Researcher: The target is a nuclear transport factor 2 family protein from Kineosporia.

Target sequence: MTTDLTTDHTTTLTALEARIQRLEDRAAIVDVVISYAAAIDRRDWDTWSSLFTDQVHVDFSEAGLPAADFPREQFVGFARQGLDPWPATQHLSPNHQVVIDGDEAVCYSSMYAQHHTEQGDYVMRGSYDNHLVRTANGWKIARLVQHVSWLEGDPRMATSS

Starting minibinder: MSYRDKIFELLEEGKISSYAFMYAMDTDAFDEDDLQEIYNEFVKGNLSKDESLEYIKKFKASK

Predicted starting complex, target first:
Amino acid sequence: MTTDLTTDHTTTLTALEARIQRLEDRAAIVDVVISYAAAIDRRDWDTWSSLFTDQVHVDFSEAGLPAADFPREQFVGFARQGLDPWPATQHLSPNHQVVIDGDEAVCYSSMYAQHHTEQGDYVMRGSYDNHLVRTANGWKIARLVQHVSWLEGDPRMATSS
Amino acid sequence: MSYRDKIFELLEEGKISSYAFMYAMDTDAFDEDDLQEIYNEFVKGNLSKDESLEYIKKFKASK
């Protein structure tokens, strides 16, 4: 009695291709989250803008701002106006935990957002939940939820009048 | 062009603070008629950038 080994190899190759796709998807999703932190500190607003869908939901309510839906350009404008006055910033978003469900994903990360002037720093510590969708141009952030553990300093240090 | 877009132009021109802009984007609090009224106050020249957040907070509270 002969088993159909061709069917077994085809099933195995299909399963391996699916596993490779999940690994590639995870790597791409983590790269988006890393690029969020790296691009904003470089003031590379073109790269930073490319990380989001055309409409993005932003929930910064734990930092005292209302949750809102934005056209991408307007969220980027908000971020640019908030960050450009700081002489230096350093955002760290490590500790990635990724859950992928088809064309949607969630990536948890830590958030360590540092803003520096010679007169003082403003530091946010907490986490992000990034909700991503697969698009024709790669994985993009459709919804960003910021969780705040604690804050230090004055968020208006670089822009006080 | 919507009044949401017009308020974004104020942000890009440095005429409102980024915090005020985020408050104005709360669609549960402000409809287009509200945004028109807010925008017109800035165009009249009655509000500075530094006054923008407190004005919008007071507008929301009066609803």

Modeller: Every structure and effect here comes from computational prediction, not measurement.

Researcher: The first trial swaps F21Y and D26N into the binder. What should that do to target engagement?

Modeller: Probably weaken it greatly. The binder's Phe21 rests against the target's Phe70 and Phe78, and its Asp26 against Pro66, but the variant finds no reliable placement. A hydroxyl may be costly among those rings, though the lost charge could also matter. The starting sequence remains the working design.

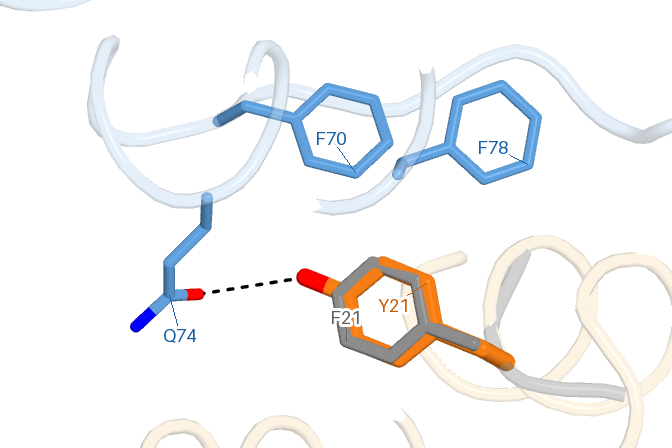
F21Y beside target Phe70, Gln74 and Phe78, with the old side chain gray, the new one orange and target residues blue. These views use one predicted model apiece and draw its polar contacts as dashes; the text follows the consensus of the predictions, so the two can differ.

Researcher: Are Y19D and Y23F harmful or helpful?

Modeller: Helpful, by prediction, and both enter the working design. Binder position 19 still touches the target's Leu65. Phe23 gives up the tyrosine's hydrogen bond to the target's Gly64 backbone but stays against Leu65 and Pro66, so that bond seems dispensable. The binder's Arg4 and Phe21 also gain packing against target Gln74.

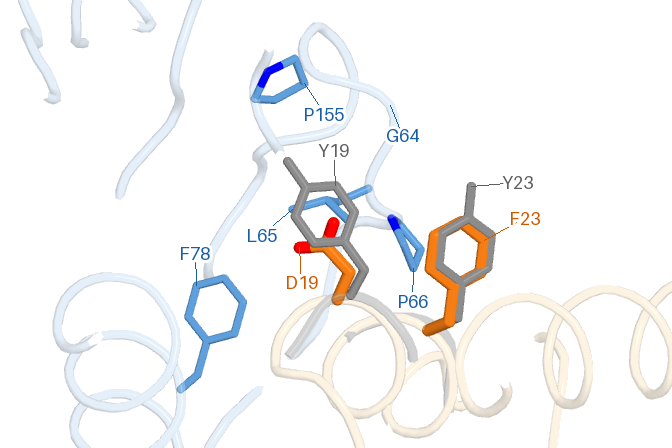
Y23F and Y19D with target Gly64, Leu65 and Pro66.

Researcher: Do L11F and D50E improve binding?

Modeller: No, predicted binding is far worse. Leu11, in the binder's first helix, lies against the target's Gln81, while Asp50, in its fourth, has no lasting contact. The variant's placement is uncertain, perhaps because a ring crowds the leucine's space.

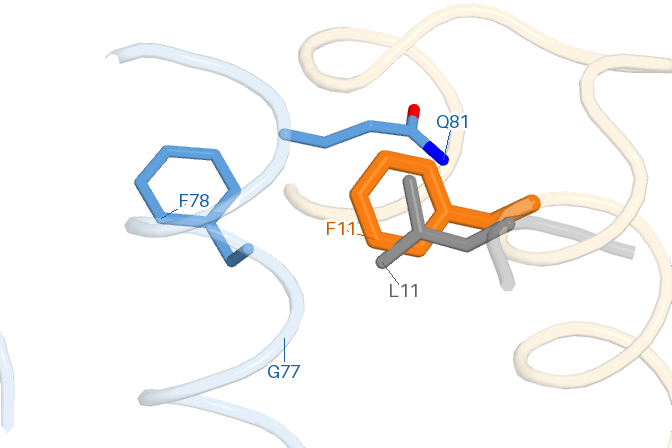
L11F near target Gly77, Phe78 and Gln81.

Researcher: Would D19L with D50L hurt or help?

Modeller: Hurt, in the prediction. The binder's Leu19 still meets target Leu65, and Leu50 only grazes the target's tail, Thr159 to Ser161. Elsewhere, binder Arg4 and Phe21 lose their packing on Gln74, and Met22 loses Phe60. The added hydrophobicity brings no apparent benefit.

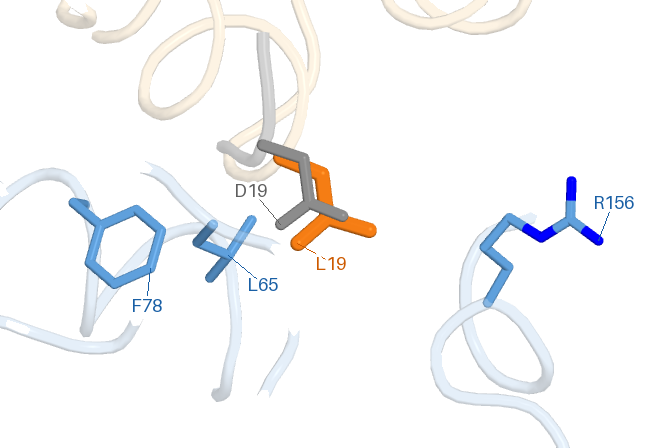
D19L with target Leu65, Phe78 and Arg156.

Researcher: Rank F8W plus M25N against the working design. Which binds more strongly?

Modeller: The working design, by a wide predicted margin. Its Phe8 lies along the target helix at Glu73, Gln74 and Gly77, and its Met25 touches Phe70. The variant has no convincing docked position. Tryptophan may be too bulky against that helix, or asparagine too short and polar to cover the target's ring.

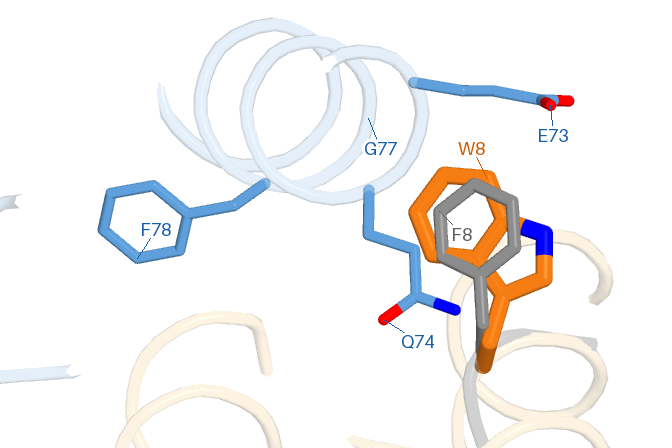
F8W against target Glu73, Gln74, Gly77 and Phe78.

Researcher: Should F8Y with M22K bind worse than the working design?

Modeller: Yes, it is predicted to be much worse, with no dependable binding position. Met22, in the binder's second helix, sits among the target's Phe60, Leu65, Pro66, Phe70 and Phe78. Burying a lysine's charge there is probably costly, though the hydroxyl added at binder position 8 may contribute.

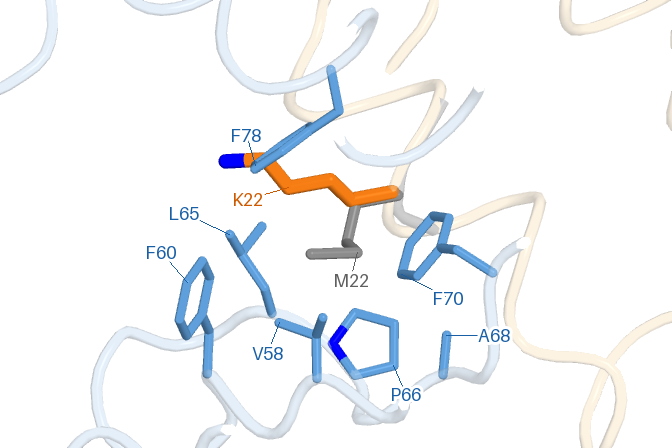
M22K overlaid on the earlier design, with target Phe60, Leu65, Pro66, Phe70 and Phe78.

Researcher: What do you predict for E12Y and D50Q?

Modeller: Much weaker engagement, probably. The binder's Glu12 forms a salt bridge with the target's Arg80, despite lying near the like-charged Glu73. Tyrosine cannot supply that charge pairing, which may be why the variant has no clear placement. Binder Asp50 has no stable contact to lose.

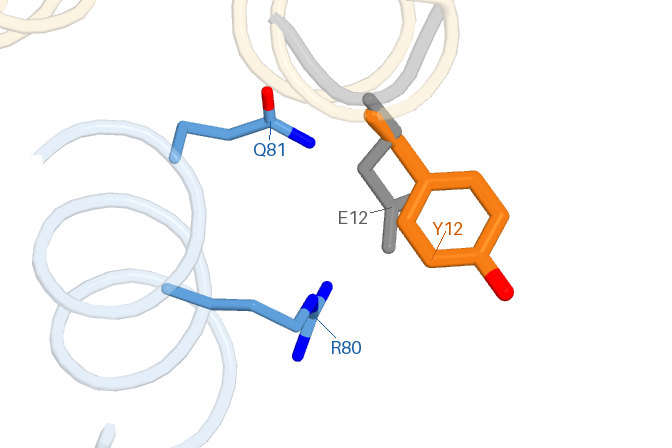
E12Y overlaid on the earlier design, with target Arg80 and Gln81.

Researcher: Is F8W with E12R helpful or harmful?

Modeller: Very harmful, the prediction suggests. The binder docks differently: Trp8 lies against the target's Val106 and Tyr108 and hydrogen-bonds to Asp129, while Arg12 hydrogen-bonds to Gln97. At the original site, arginine would face the target's positive Arg80, which may discourage docking there. New contacts need not mean a better design.

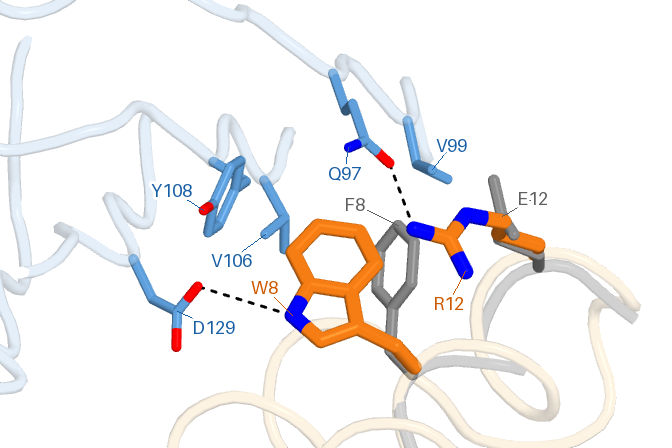
F8W and E12R, with the binders superimposed, near target Gln97, Val106, Tyr108 and Asp129.

Researcher: Does the trial with R4N and D26N strengthen binding?

Modeller: No, it should weaken it sharply. The binder's Arg4 hydrogen-bonds to the target's Asp69 backbone and leans on Gln74, and asparagine may lack the reach. The binder's loop residue Asp26, beside target Pro66, loses its charge too. No trustworthy complex emerges.

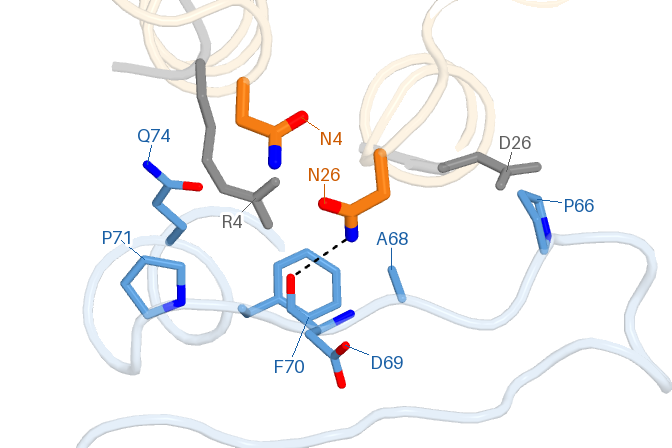
D26N and R4N with target Pro66, Asp69 and Gln74.

Researcher: Say whether R4Y with F21M hurts or helps.

Modeller: It is expected to hurt badly, leaving the docking unresolved. Tyrosine lacks the charged, flexible chain with which binder Arg4 reaches the target's Asp69 backbone. Methionine keeps binder position 21 hydrophobic, but may not replace a flat ring against target Phe70, Gln74 and Phe78.

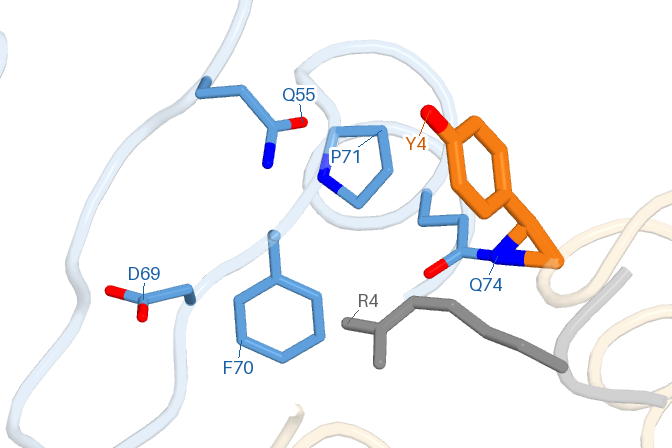
R4Y near target Asp69, Phe70, Pro71 and Gln74.

Researcher: Which binds more strongly, L11F with S18A or the working design?

Modeller: The working design looks far stronger in the prediction, and the variant has no settled position. The binder's Leu11 and Ser18 both touch target Gln81, and Ser18 also meets Phe78. This second setback with L11F fits crowding, though the serine's lost hydroxyl could matter too.

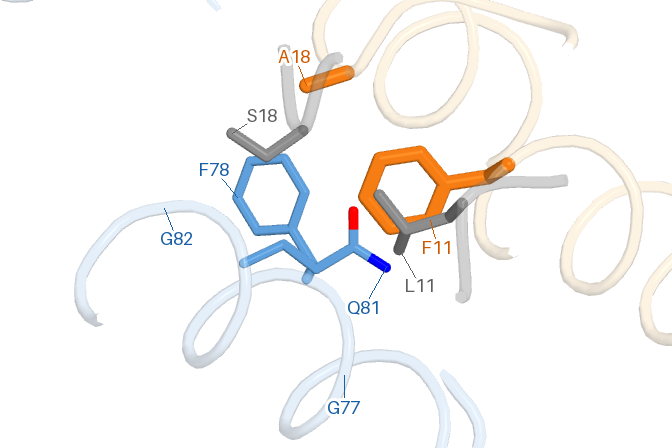
L11F and S18A beside target Gly77, Phe78, Gln81 and Gly82.

Researcher: Would you expect M22F with D50G to bind worse?

Modeller: No, it should bind better, and it becomes the working design. The binder's Phe22 keeps methionine's contacts with target Phe60, Leu65, Pro66, Phe70 and Phe78, and also reaches Val58. The ring plausibly fills this hydrophobic patch more completely. Binder Gly50 makes no lasting contact, but its share of the gain cannot be separated out.

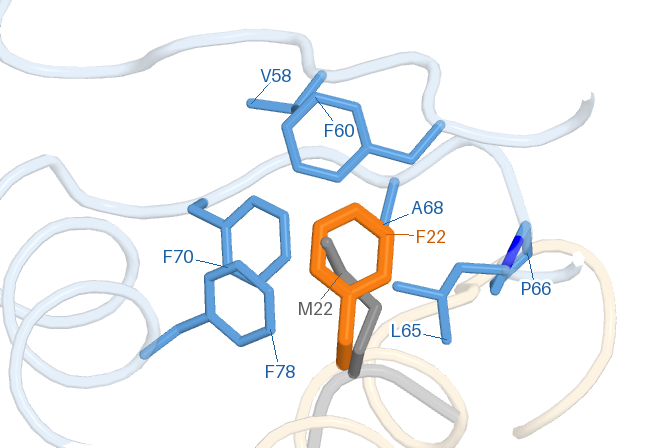
M22F among target Val58, Phe60, Leu65, Pro66, Phe70 and Phe78.

Researcher: How should L11I and D19N affect engagement?

Modeller: They probably weaken it a great deal. The binder's Leu11 touches target Gln81 and its Asp19 touches Leu65, but the variant cannot be placed reliably. Isoleucine branches nearer the backbone and may fit the helix less well, while asparagine removes a charge. The contacts do not explain so large a drop from such modest swaps.

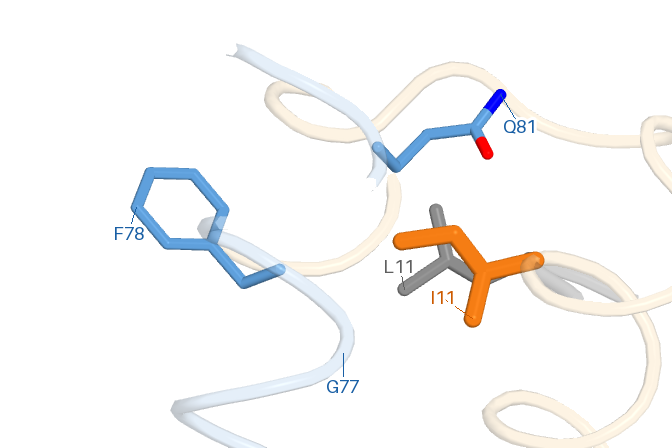
L11I near target Gly77, Phe78 and Gln81.

Researcher: Are T27D and I56V harmful or helpful?

Modeller: Helpful, according to the prediction, so the working design takes both. Binder position 27 lies in a loop and 56 in the fourth helix. Neither touches the target consistently before or after, so the contacts offer no explanation.

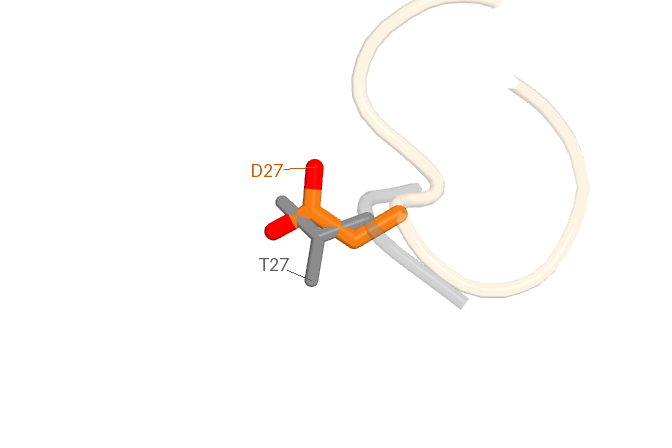
T27D, with no target residue close enough to be drawn.

Researcher: Does R4F with D26N improve binding?

Modeller: No, modelled binding is far worse, without a credible docked arrangement. Phenylalanine's side chain cannot donate the hydrogen bond that binder Arg4 makes to the target's Asp69 backbone. D26N, beside target Pro66, appears in yet another setback, so either swap could be responsible.

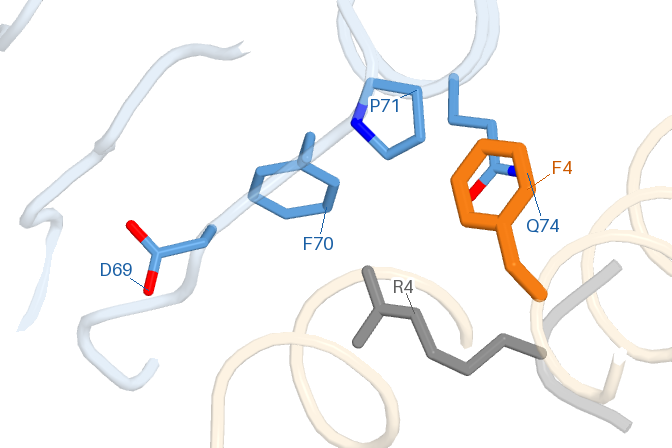
R4F overlaid on the earlier design, with target Asp69, Phe70, Pro71 and Gln74.

Researcher: Do F21Y and D26Y hurt or help?

Modeller: They are predicted to hurt severely, and the binder's position becomes uncertain. Tyr21 again brings a hydroxyl to the binder's contact with target Phe70 and Phe78. Tyr26 puts a large neutral ring where a small acid meets target Pro66, so both polarity and bulk are suspects.

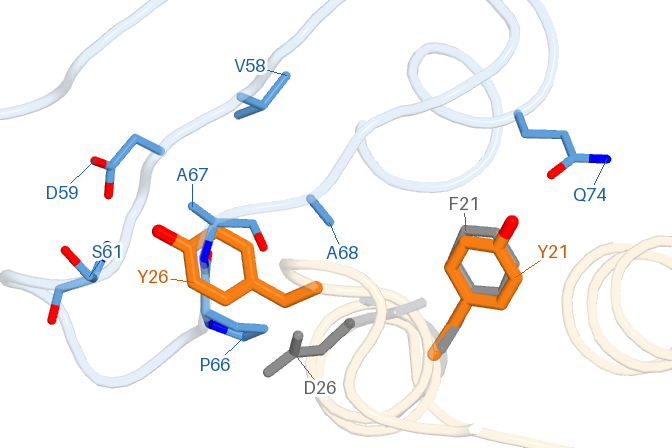
D26Y and F21Y overlaid on the earlier design, with target Pro66, Ala67, Ala68 and Gln74.

Researcher: How does S18A with F21Y rank against the working design?

Modeller: The working design is predicted to bind far more strongly. The variant docks differently, and both positions leave target Phe78. The binder's Ala18 backbone hydrogen-bonds to target Asp101, while Tyr21 touches Val106 and hydrogen-bonds to Asp129. That is consistent with tyrosine suiting the original patch poorly, though alanine may share the blame.

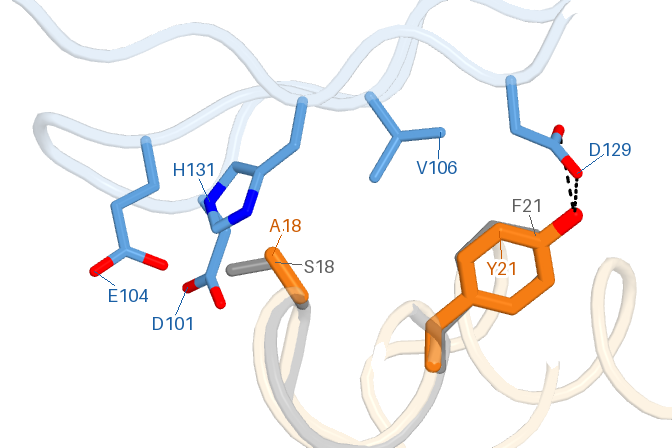
F21Y and S18A, with the binders superimposed, near target Asp101, Val106 and Asp129.

Researcher: Should F21I with F22I bind worse than the working design?

Modeller: Yes, far worse by prediction, with no well-defined complex. The binder's Phe21 and Phe22 together cover target Phe70 and Phe78, with Phe22 extending to Val58 and Phe60. Isoleucines are shorter and branched, which suggests that hydrophobicity without the right reach and shape is insufficient.

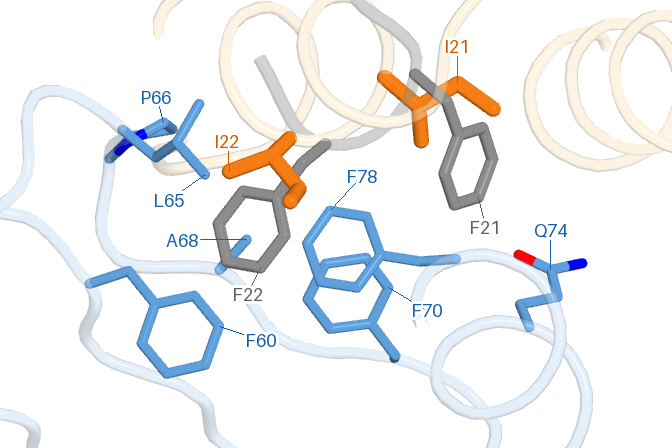
F22I and F21I overlaid on the earlier design, with target Phe60, Leu65, Phe70 and Phe78.

Researcher: Which design is best overall?

Modeller: The one carrying Y19D, M22F, Y23F, T27D, D50G and I56V. It is predicted to bind far better than the start, with a confidently modelled interface.

Final sequence: MSYRDKIFELLEEGKISSDAFFFAMDDDAFDEDDLQEIYNEFVKGNLSKGESLEYVKKFKASK

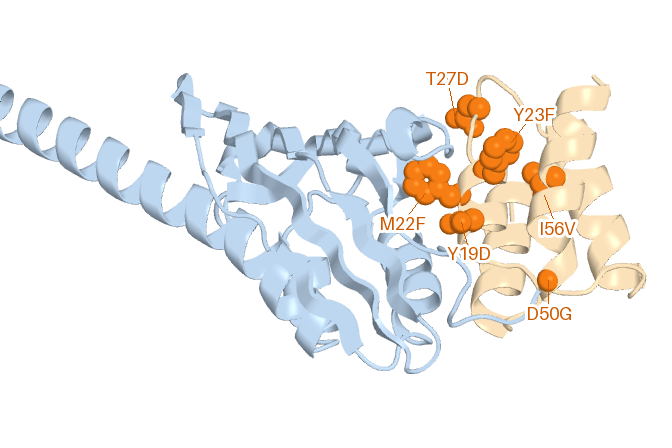
The whole final complex, with the target pale blue, the binder pale orange and side chains that differ from the start as orange spheres.

Researcher: What does this target want from a binder?

Modeller: The predictions favor phenylalanines at binder positions 21 and 22, covering the target's Phe70 and Phe78, with position 22 also reaching Val58, Phe60, Leu65 and Pro66. Around them, the binder's Met25 meets Phe70, Phe23 and Asp26 meet Pro66, Asp19 meets Leu65, and a small Ser18 fits by Phe78 and Gln81.

In the binder's first helix, they favor Phe8 against target Gln74 and Gly77, and Leu11 against Gln81. Polar anchors complete the interface: binder Arg4 to the target's Asp69 backbone, Asp5 to Gln74, and Glu12 to Arg80.

They disfavor a charge or hydroxyl in the hydrophobic center, shorter branched replacements for its rings, extra bulk at binder positions 8 and 11, and loss of the charges at 4, 12, 19 and 26. Since every trial pairs its swaps, each preference for a single position remains an inference.